User: The target is a eukaryotic ADF-H domain-containing protein.

Target sequence: MASGVALTDECLNVYLDLQSKKKYRYILYKLSDDFKEIVVDFAAPRDDSEDVKEAYDEFCGKLFAAENAGQGRYGVFDVHYQVDSRELDKVVFITWVTDSLPIKQKMLYASSNKALRAKMTGIHTEIQCNDASDLKLENVIAKCRQKSYE

Starting nanobody, numbered sequentially along the chain: EVQLVESGGGLVQPGGSLRLSCAASGFNIRYYRMSWVRQAPGKGLEWIGRIGFLGDTDYNPSLKSLVTISRDNSKNTLYLQMNSLRAEDTATYYCARDDNFFAPRSPAGFAYWGQGTTVTVSS

Computed backbone of the complex, before any changes:
């Protein structure tokens, strides 16, 4: 079944606030209850005094709450890390769709990914996450480093 | 309703080992961060460590060499392995659901606790 899921203007506006204006540390997106739209679930205000690991723990907590409710998520996280003495920020797009989800959820998140991603310029790394091991922050950072390489 | 029940406490000799269990019901521990906390007689709460959403562990530095936290999601059970026990490890040991993102490594604000299990380290 092809996805008829529409994006709200808010989805792009909130993304631009993260990417361009550095207003948010991360954003979560979800399918609306009627499965007709992708909507903003949560946008976390940026606090540069906050440890990135603690913000990432909060992000993961919301992803696991979604799975517990039988739902997937899309996430955008502005990952802060160090290479040598340089501090880097890379915007990562995460698709959270686990095996425990109903088939309809899996299909709609998979089929809507491309439409959402096409409007998000400035994503450094895209990661498909299917379980807890895919979300480990050190693995996310390693993928960011690998893509930058080199 | 959320319930946590600790077990496995008791009397152990110095240098001994003990494994505590925390049986959870009313929620699935795979979706939550879980902590162990202890309270020695006449003392305040001391955070021991936690196991996170991703299975990663974080420990109180003063206890790191003595403890290991693990979980078995299929049994909905959290574990605390303690080794090389000393008299100062005598305490009531609690498991708790760790929902406090604002004060890491602090038990203040945990909403769901077990009743505790007492460990006495004595010859």
């Amino acid at each position: 079944m092809a996805s008829g899921v529409a994006l709200t203007d808010e989805c792009l506006n909130v993304y631009l606030d993260l990417q361009s204006k550095k207003k948010y540390r991360y954003i979560l997106y979800k399918l609306s209850d009627d499965f007709k739209e992708i909507v903003v679930d949560f946008a976390a205000p940026r606090d540069d005094s906050e440890d990135v690991k603690e913000a990432y723990d909060e992000f993961c907590g919301k992803l696991f709450a979604a799975e517990n409710a039988g739902q997937g998520r899309y996430g955008v996280f502005d990952v802060h890390y160090q290479v040598d003495s340089r501090e880097l920020d890379k915007v990562v797009f995460i698709t959270w769709v686990t095996d425990s989800l109903p088939i309809k959820q899996k299909m709609l998140y998979a089929s809507s990914n491309k439409a959402l991603r096409a409007k998000m310029t400035g994503i450094h790394t895209e990661i498909q996450c299917n379980d807890a091991s895919d979300l480990k922050l050190e693995n996310v950072i390693a993928k960011c480093r690998q893509k930058s390489y080199e | 309703e959320v319930q946590l029940v600790e077990s496995g406490g008791g009397l152990v000799q110095p240098g001994g080992s003990l494994r505590l269990s925390c049986a959870a019901s009313g929620f699935n521990i795979r979706y939550y961060r879980m902590s162990w906390v202890r309270q020695a007689p006449g003392k305040g709460l001391e955070w021991i460590g936690r196991i996170g959403f991703l299975g990663d562990t974080d420990y109180n530095p003063s206890l790191k060499s003595l403890v290991t936290i693990s979980r078995d999601n299929s049994k909905n059970t959290l574990y605390l392995q303690m080794n090389s026990l000393r008299a100062e490890d005598t305490a009531t040991y609690y498991c708790a659901r760790d929902d406090n993102f604002f004060a890491p490594r602090s038990p203040a604000g945990f909403a769901y606790w077990g009743q505790g299990t007492t460990v006495t380290v004595s010859s």

Every structure and effect discussed here is a prediction from a structural model, plausible but not verified by measurement.

The first step is F53I in the binder. What happens?

Model: F53I is predicted to be strongly deleterious. F53, in CDR2, rests against D57, G61 and F64 on a target helix, and with isoleucine the model cannot place the binder reliably. A broad ring probably covers the space over the glycine better than a short, branched side chain. The parent sequence stays unchanged.

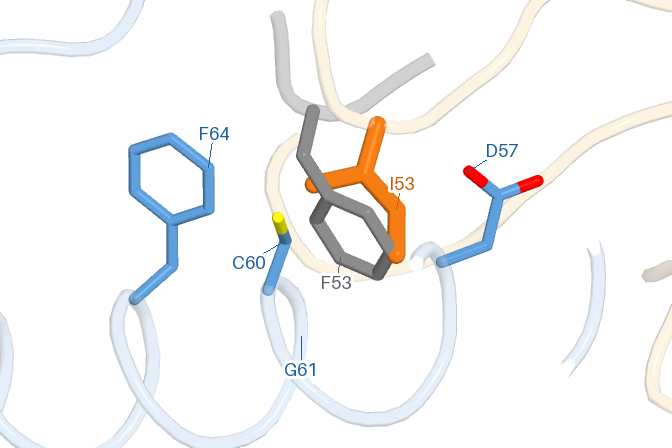
F53I near target D57, C60, G61 and F64, with the old side chain gray, the new one orange and target residues blue. Throughout, dashed lines are the polar contacts of just the one model drawn; the discussion ignores those that don't recur across predictions.

User: What about F101L/F102K in CDR3?

Model: F101L/F102K is predicted to be beneficial and enters the parent sequence. L101 keeps the contact with target E58. F102 has no stable partner, whereas K102 forms salt bridges with target E50 and E58. Matching this acidic patch with a positive charge is the likely gain, though the step does not separate the edits.

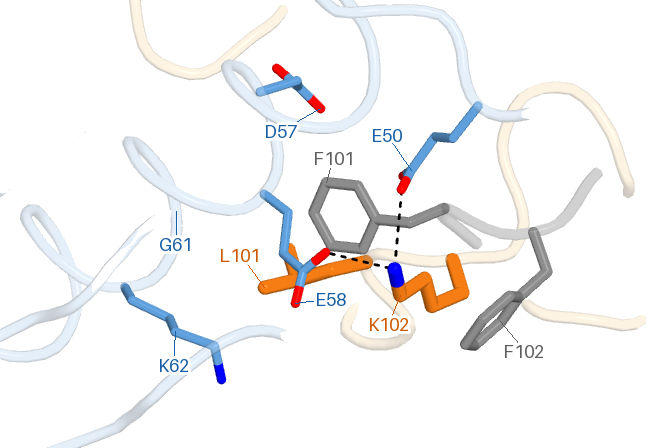
F101L/F102K near target E50, E58, G61 and K62.

User: And Y31L/R33P/L101S?

Model: Y31L/R33P/L101S is predicted to destabilize the complex greatly and is dropped. In the parent sequence, Y31 lies against target F64, E67 and N68, R33 pairs with target D57, and L101 meets target E58. The variant has no dependable binding arrangement. Lost surface, lost charge or a backbone constrained by proline could each contribute.

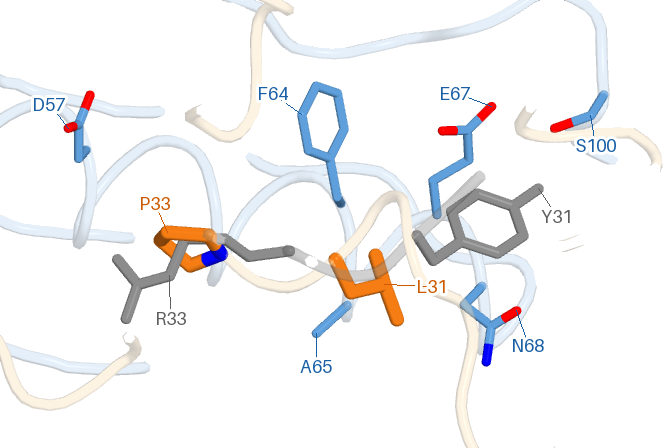
Y31L/R33P near target D57, F64, E67 and N68.

User: How does R30K/Y32E/L101I fare?

Model: With R30K/Y32E/L101I, predicted binding is much weaker, so the parent sequence stands. R30, in CDR1, forms a salt bridge with target E67, but K30 only grazes that residue and F64. E32 loses tyrosine's faint contact with target N68, while I101 still meets target E58. Elsewhere, K102 fits less closely against E58, and binder D56 approaches the like-charged target D57. The lost bridge and added negative charge may both hurt on this acidic surface.

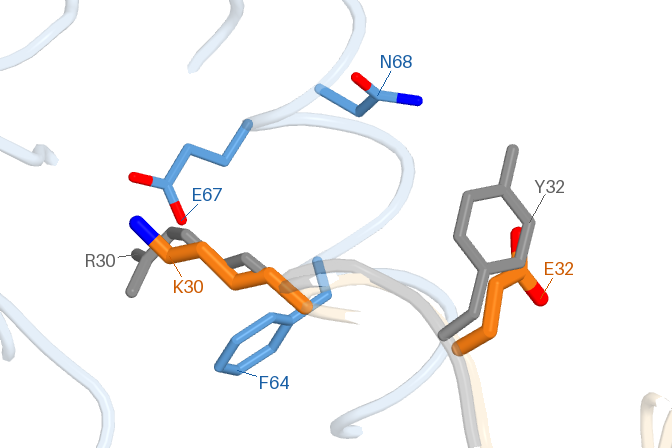
R30K/Y32E near target F64, E67 and N68.

User: What does K102G/P104L do?

Model: K102G/P104L is predicted to be very damaging and is not kept. Glycine gives up the salt bridges to target E50 and E58, and neighboring L101 also loses E58. Position 104 has no lasting contact before or after, so the missing lysine is the likelier cause, perhaps along with a looser CDR3.

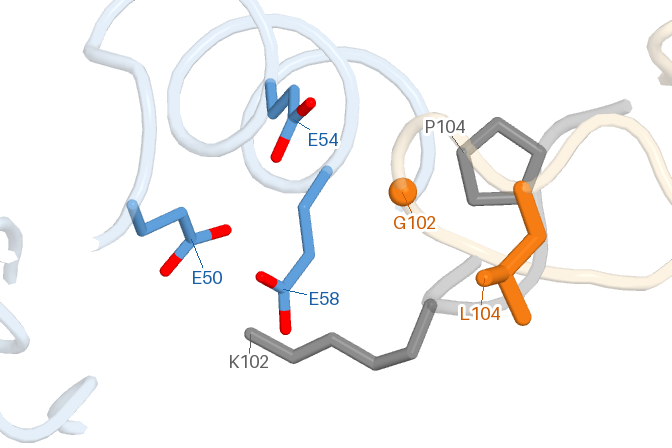
K102G/P104L near target E50, E54 and E58.

User: And Y31T/Y32H in CDR1?

Model: Y31T/Y32H is predicted to be strongly deleterious, leaving the parent sequence as it is. T31 retains target F64 and N68 and hydrogen-bonds to the latter, but loses E67. H32, like tyrosine, just brushes N68. Binder D56 gains a salt bridge to target K53, while K102 sits less snugly against target E58. These mixed changes do not readily explain so large a loss.

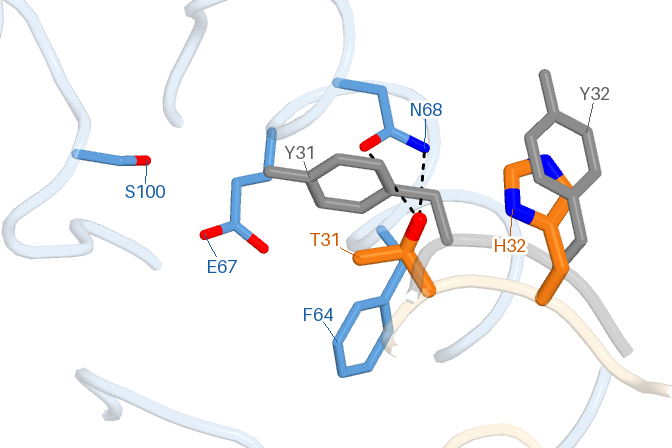
Y31T/Y32H near target F64, E67 and N68.

User: What comes of Y32V/D56S/K102P?

Model: Predicted binding is far weaker with Y32V/D56S/K102P, which is discarded. The model finds no convincing placement for it. Y32 and D56 have little contact in the parent sequence, whereas K102 bridges to target E50 and E58. Proline removes that charge and may distort CDR3, although the other edits could matter too.

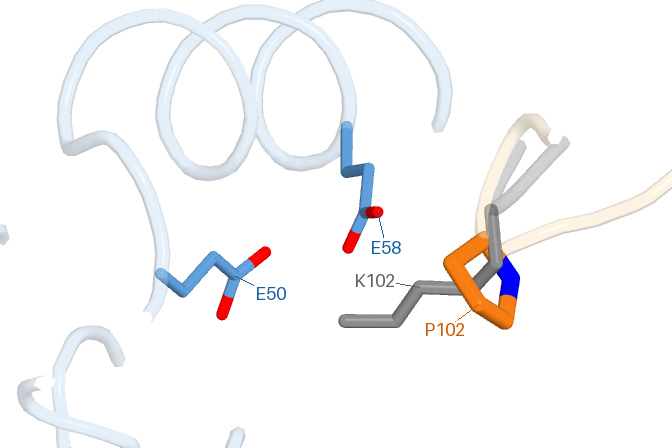
K102P near target E50 and E58.

User: How about D98Q/N100S/L101P?

Model: D98Q/N100S/L101P is predicted to destabilize the complex and is not carried forward. Binder positions 98 and 100 have no consistent target contact in either form. P101 loses leucine's contact with target E58, F53 loses target D57, and binder D56 moves near that same acid. A reshaped CDR3 may be shifting the wider interface.

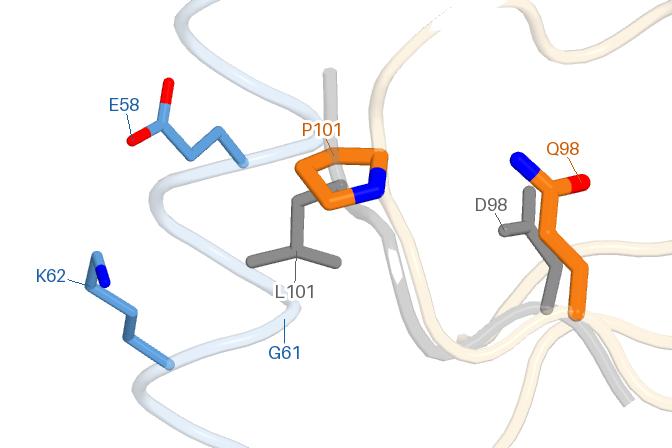
D98Q/L101P with target E58, G61 and K62.

User: What is the effect of R30Q/L54R/L101V?

Model: R30Q/L54R/L101V is predicted to be highly damaging, so the parent sequence is retained. L54, in CDR2, nestles among target F64, A132, L135 and K136, and the variant cannot be positioned with confidence. Arginine plausibly suits this largely nonpolar site poorly, especially beside a lysine. Glutamine also lacks the charge that pairs R30 with target E67, and valine shortens side chain 101, so the cause may be shared.

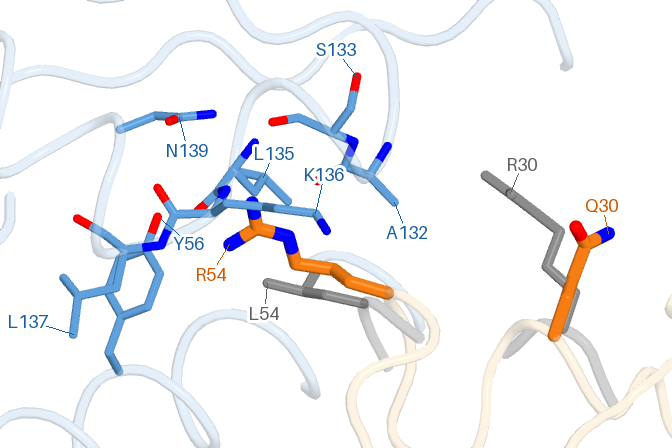
R30Q/L54R laid onto the parent's pose, with target A132, L135 and K136.

User: And K102Y alone?

Model: K102Y is predicted to be deleterious, and lysine stays. Tyrosine trades the salt bridges to target E50 and E58 for glancing contacts with target F42 and K62, and L101 loses E58 as well. This single edit supports the idea that position 102 benefits more from charge than from aromatic bulk.

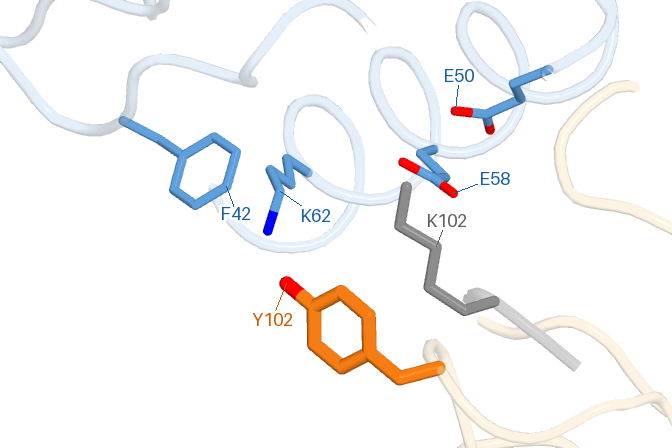
K102Y near target F42, E50, E58 and K62.

User: What does G52N do in CDR2?

Model: G52N is predicted to stabilize the complex and joins the parent sequence. Glycine makes no regular contact, while asparagine hydrogen-bonds to target D57, an amide being a natural partner for a carboxylate. F53 shifts from target D57 to C60, and R30 adds contact with target F64 and a salt bridge to target D131. The benefit may come from this resettling as well as the new bond.

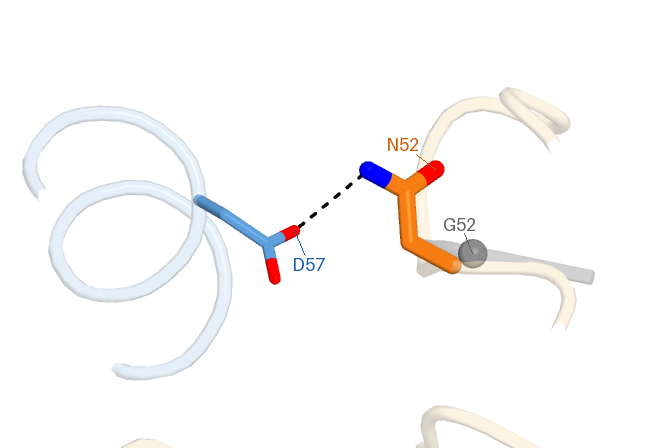
G52N near target D57.

User: How does R50G/F53W/L101F turn out?

Model: R50G/F53W/L101F is predicted to be advantageous and is carried forward. W53 keeps target C60, G61 and F64, and also lies against target D57 and hydrogen-bonds to its backbone, which phenylalanine cannot do. The restored F101 extends leucine's contacts with target E58 and G61 to K62 and A65. Position 50 has no persistent partner either way.

Binder D56 gains a salt bridge to target K53 but sits near target D57, which loses its bridge to R33 and its hydrogen bond to N52. Fuller coverage of the helix by the rings probably outweighs these costs, though no edit is isolated.

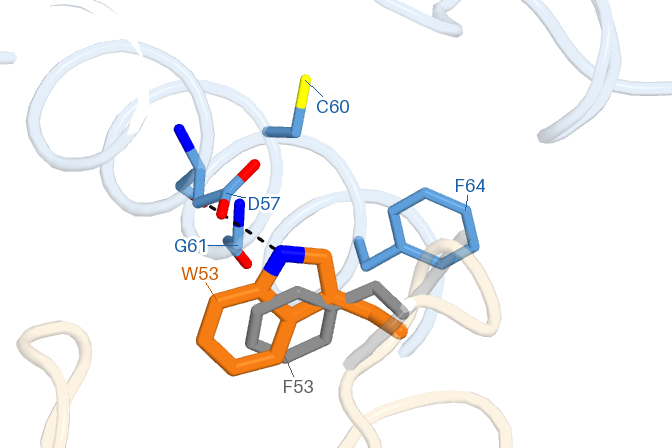
F53W near target D57, C60, G61 and F64.

User: What about R30E/N52Y/L54I?

Model: R30E/N52Y/L54I makes predicted binding much weaker and is set aside. No reliable bound structure emerges. Glutamate reverses the charge that pairs R30 with target E67 and D131, making repulsion likely. Tyrosine may crowd target D57, which N52 only skims. Isoleucine could also disturb the fit of L54 against target C60, F64, A132 and L135, and its backbone hydrogen bond to K136.

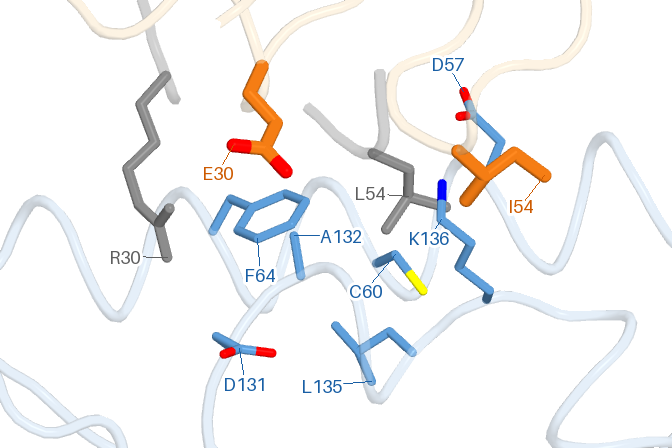
R30E/L54I near target F64, D131, A132, L135 and K136.

User: And R30F/F101N?

Model: R30F/F101N is predicted to destabilize the complex severely, so neither edit is adopted. The binder's placement becomes uncertain. Phenylalanine cannot reproduce the R30 salt bridges to target E67 and D131, and a small, polar asparagine probably cannot span target E58, G61, K62 and A65 as F101 does.

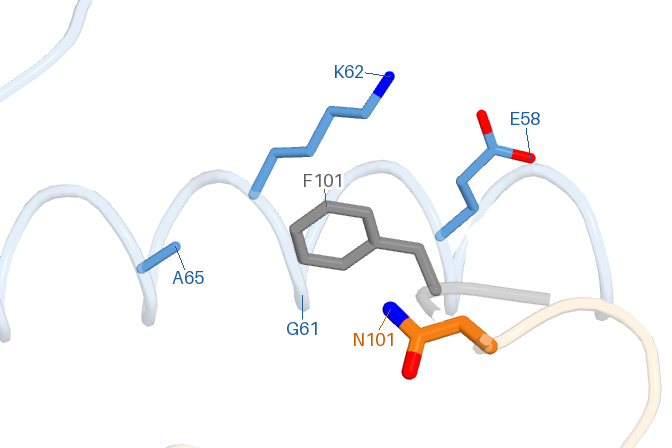
F101N laid onto the parent's pose, with target E58, G61, K62 and A65.

User: What happens with F101Q?

Model: F101Q is predicted to be damaging, and phenylalanine remains. The ring's broad contact with the target helix shrinks to a light touch on E58. Binder Y31 and Y32 gain hydrogen bonds to target E67 and N68, respectively, and R33 regains target D57, but these apparently do not make up for the lost packing.

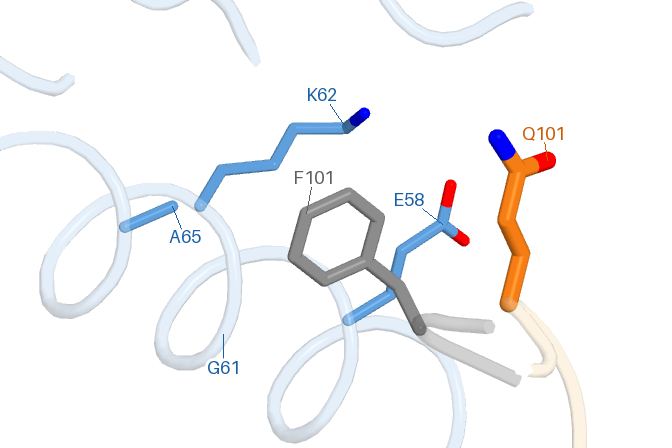
F101Q near target E58, G61, K62 and A65.

User: Which design is best overall?

Model: The best carries R50G/G52N/F53W/F102K relative to the start. Its predicted binding is much stronger, and its interface is modelled with confidence.

Final sequence: EVQLVESGGGLVQPGGSLRLSCAASGFNIRYYRMSWVRQAPGKGLEWIGGINWLGDTDYNPSLKSLVTISRDNSKNTLYLQMNSLRAEDTATYYCARDDNFKAPRSPAGFAYWGQGTTVTVSS

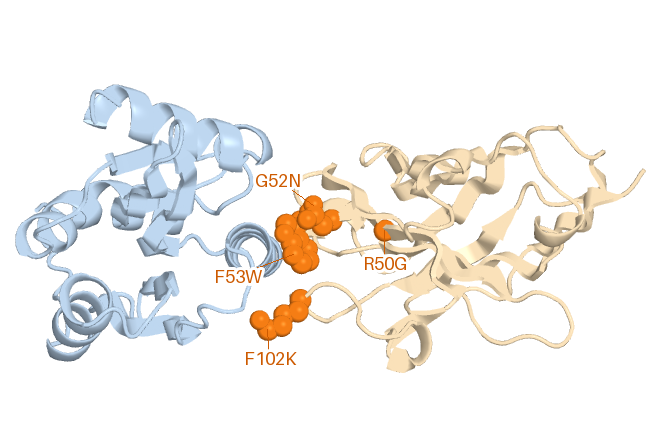
The whole final complex, with the target pale blue, the binder pale orange and side chains that differ from the start as orange spheres.

User: What does this target want from a binder?

Model: The predictions favor aromatic cover of the target helix around G61 and F64, flanked by positive charges. On the binder, that means tryptophan at 53, phenylalanine at 101 and tyrosine at 31, with leucine at 54 reaching target A132 and L135. Arginine at 30 pairs with target E67 and D131, and lysine at 102 with target E50 and E58. Asparagine is favored over glycine at 52, although its hydrogen bond does not persist in the final design.

Single edits argue against isoleucine at 53, glutamine at 101 and tyrosine at 102. Combined edits suggest, less certainly, avoiding acidic residues in CDR1, smaller side chains at 31, a charge at 54, and proline at 33, 101 or 102.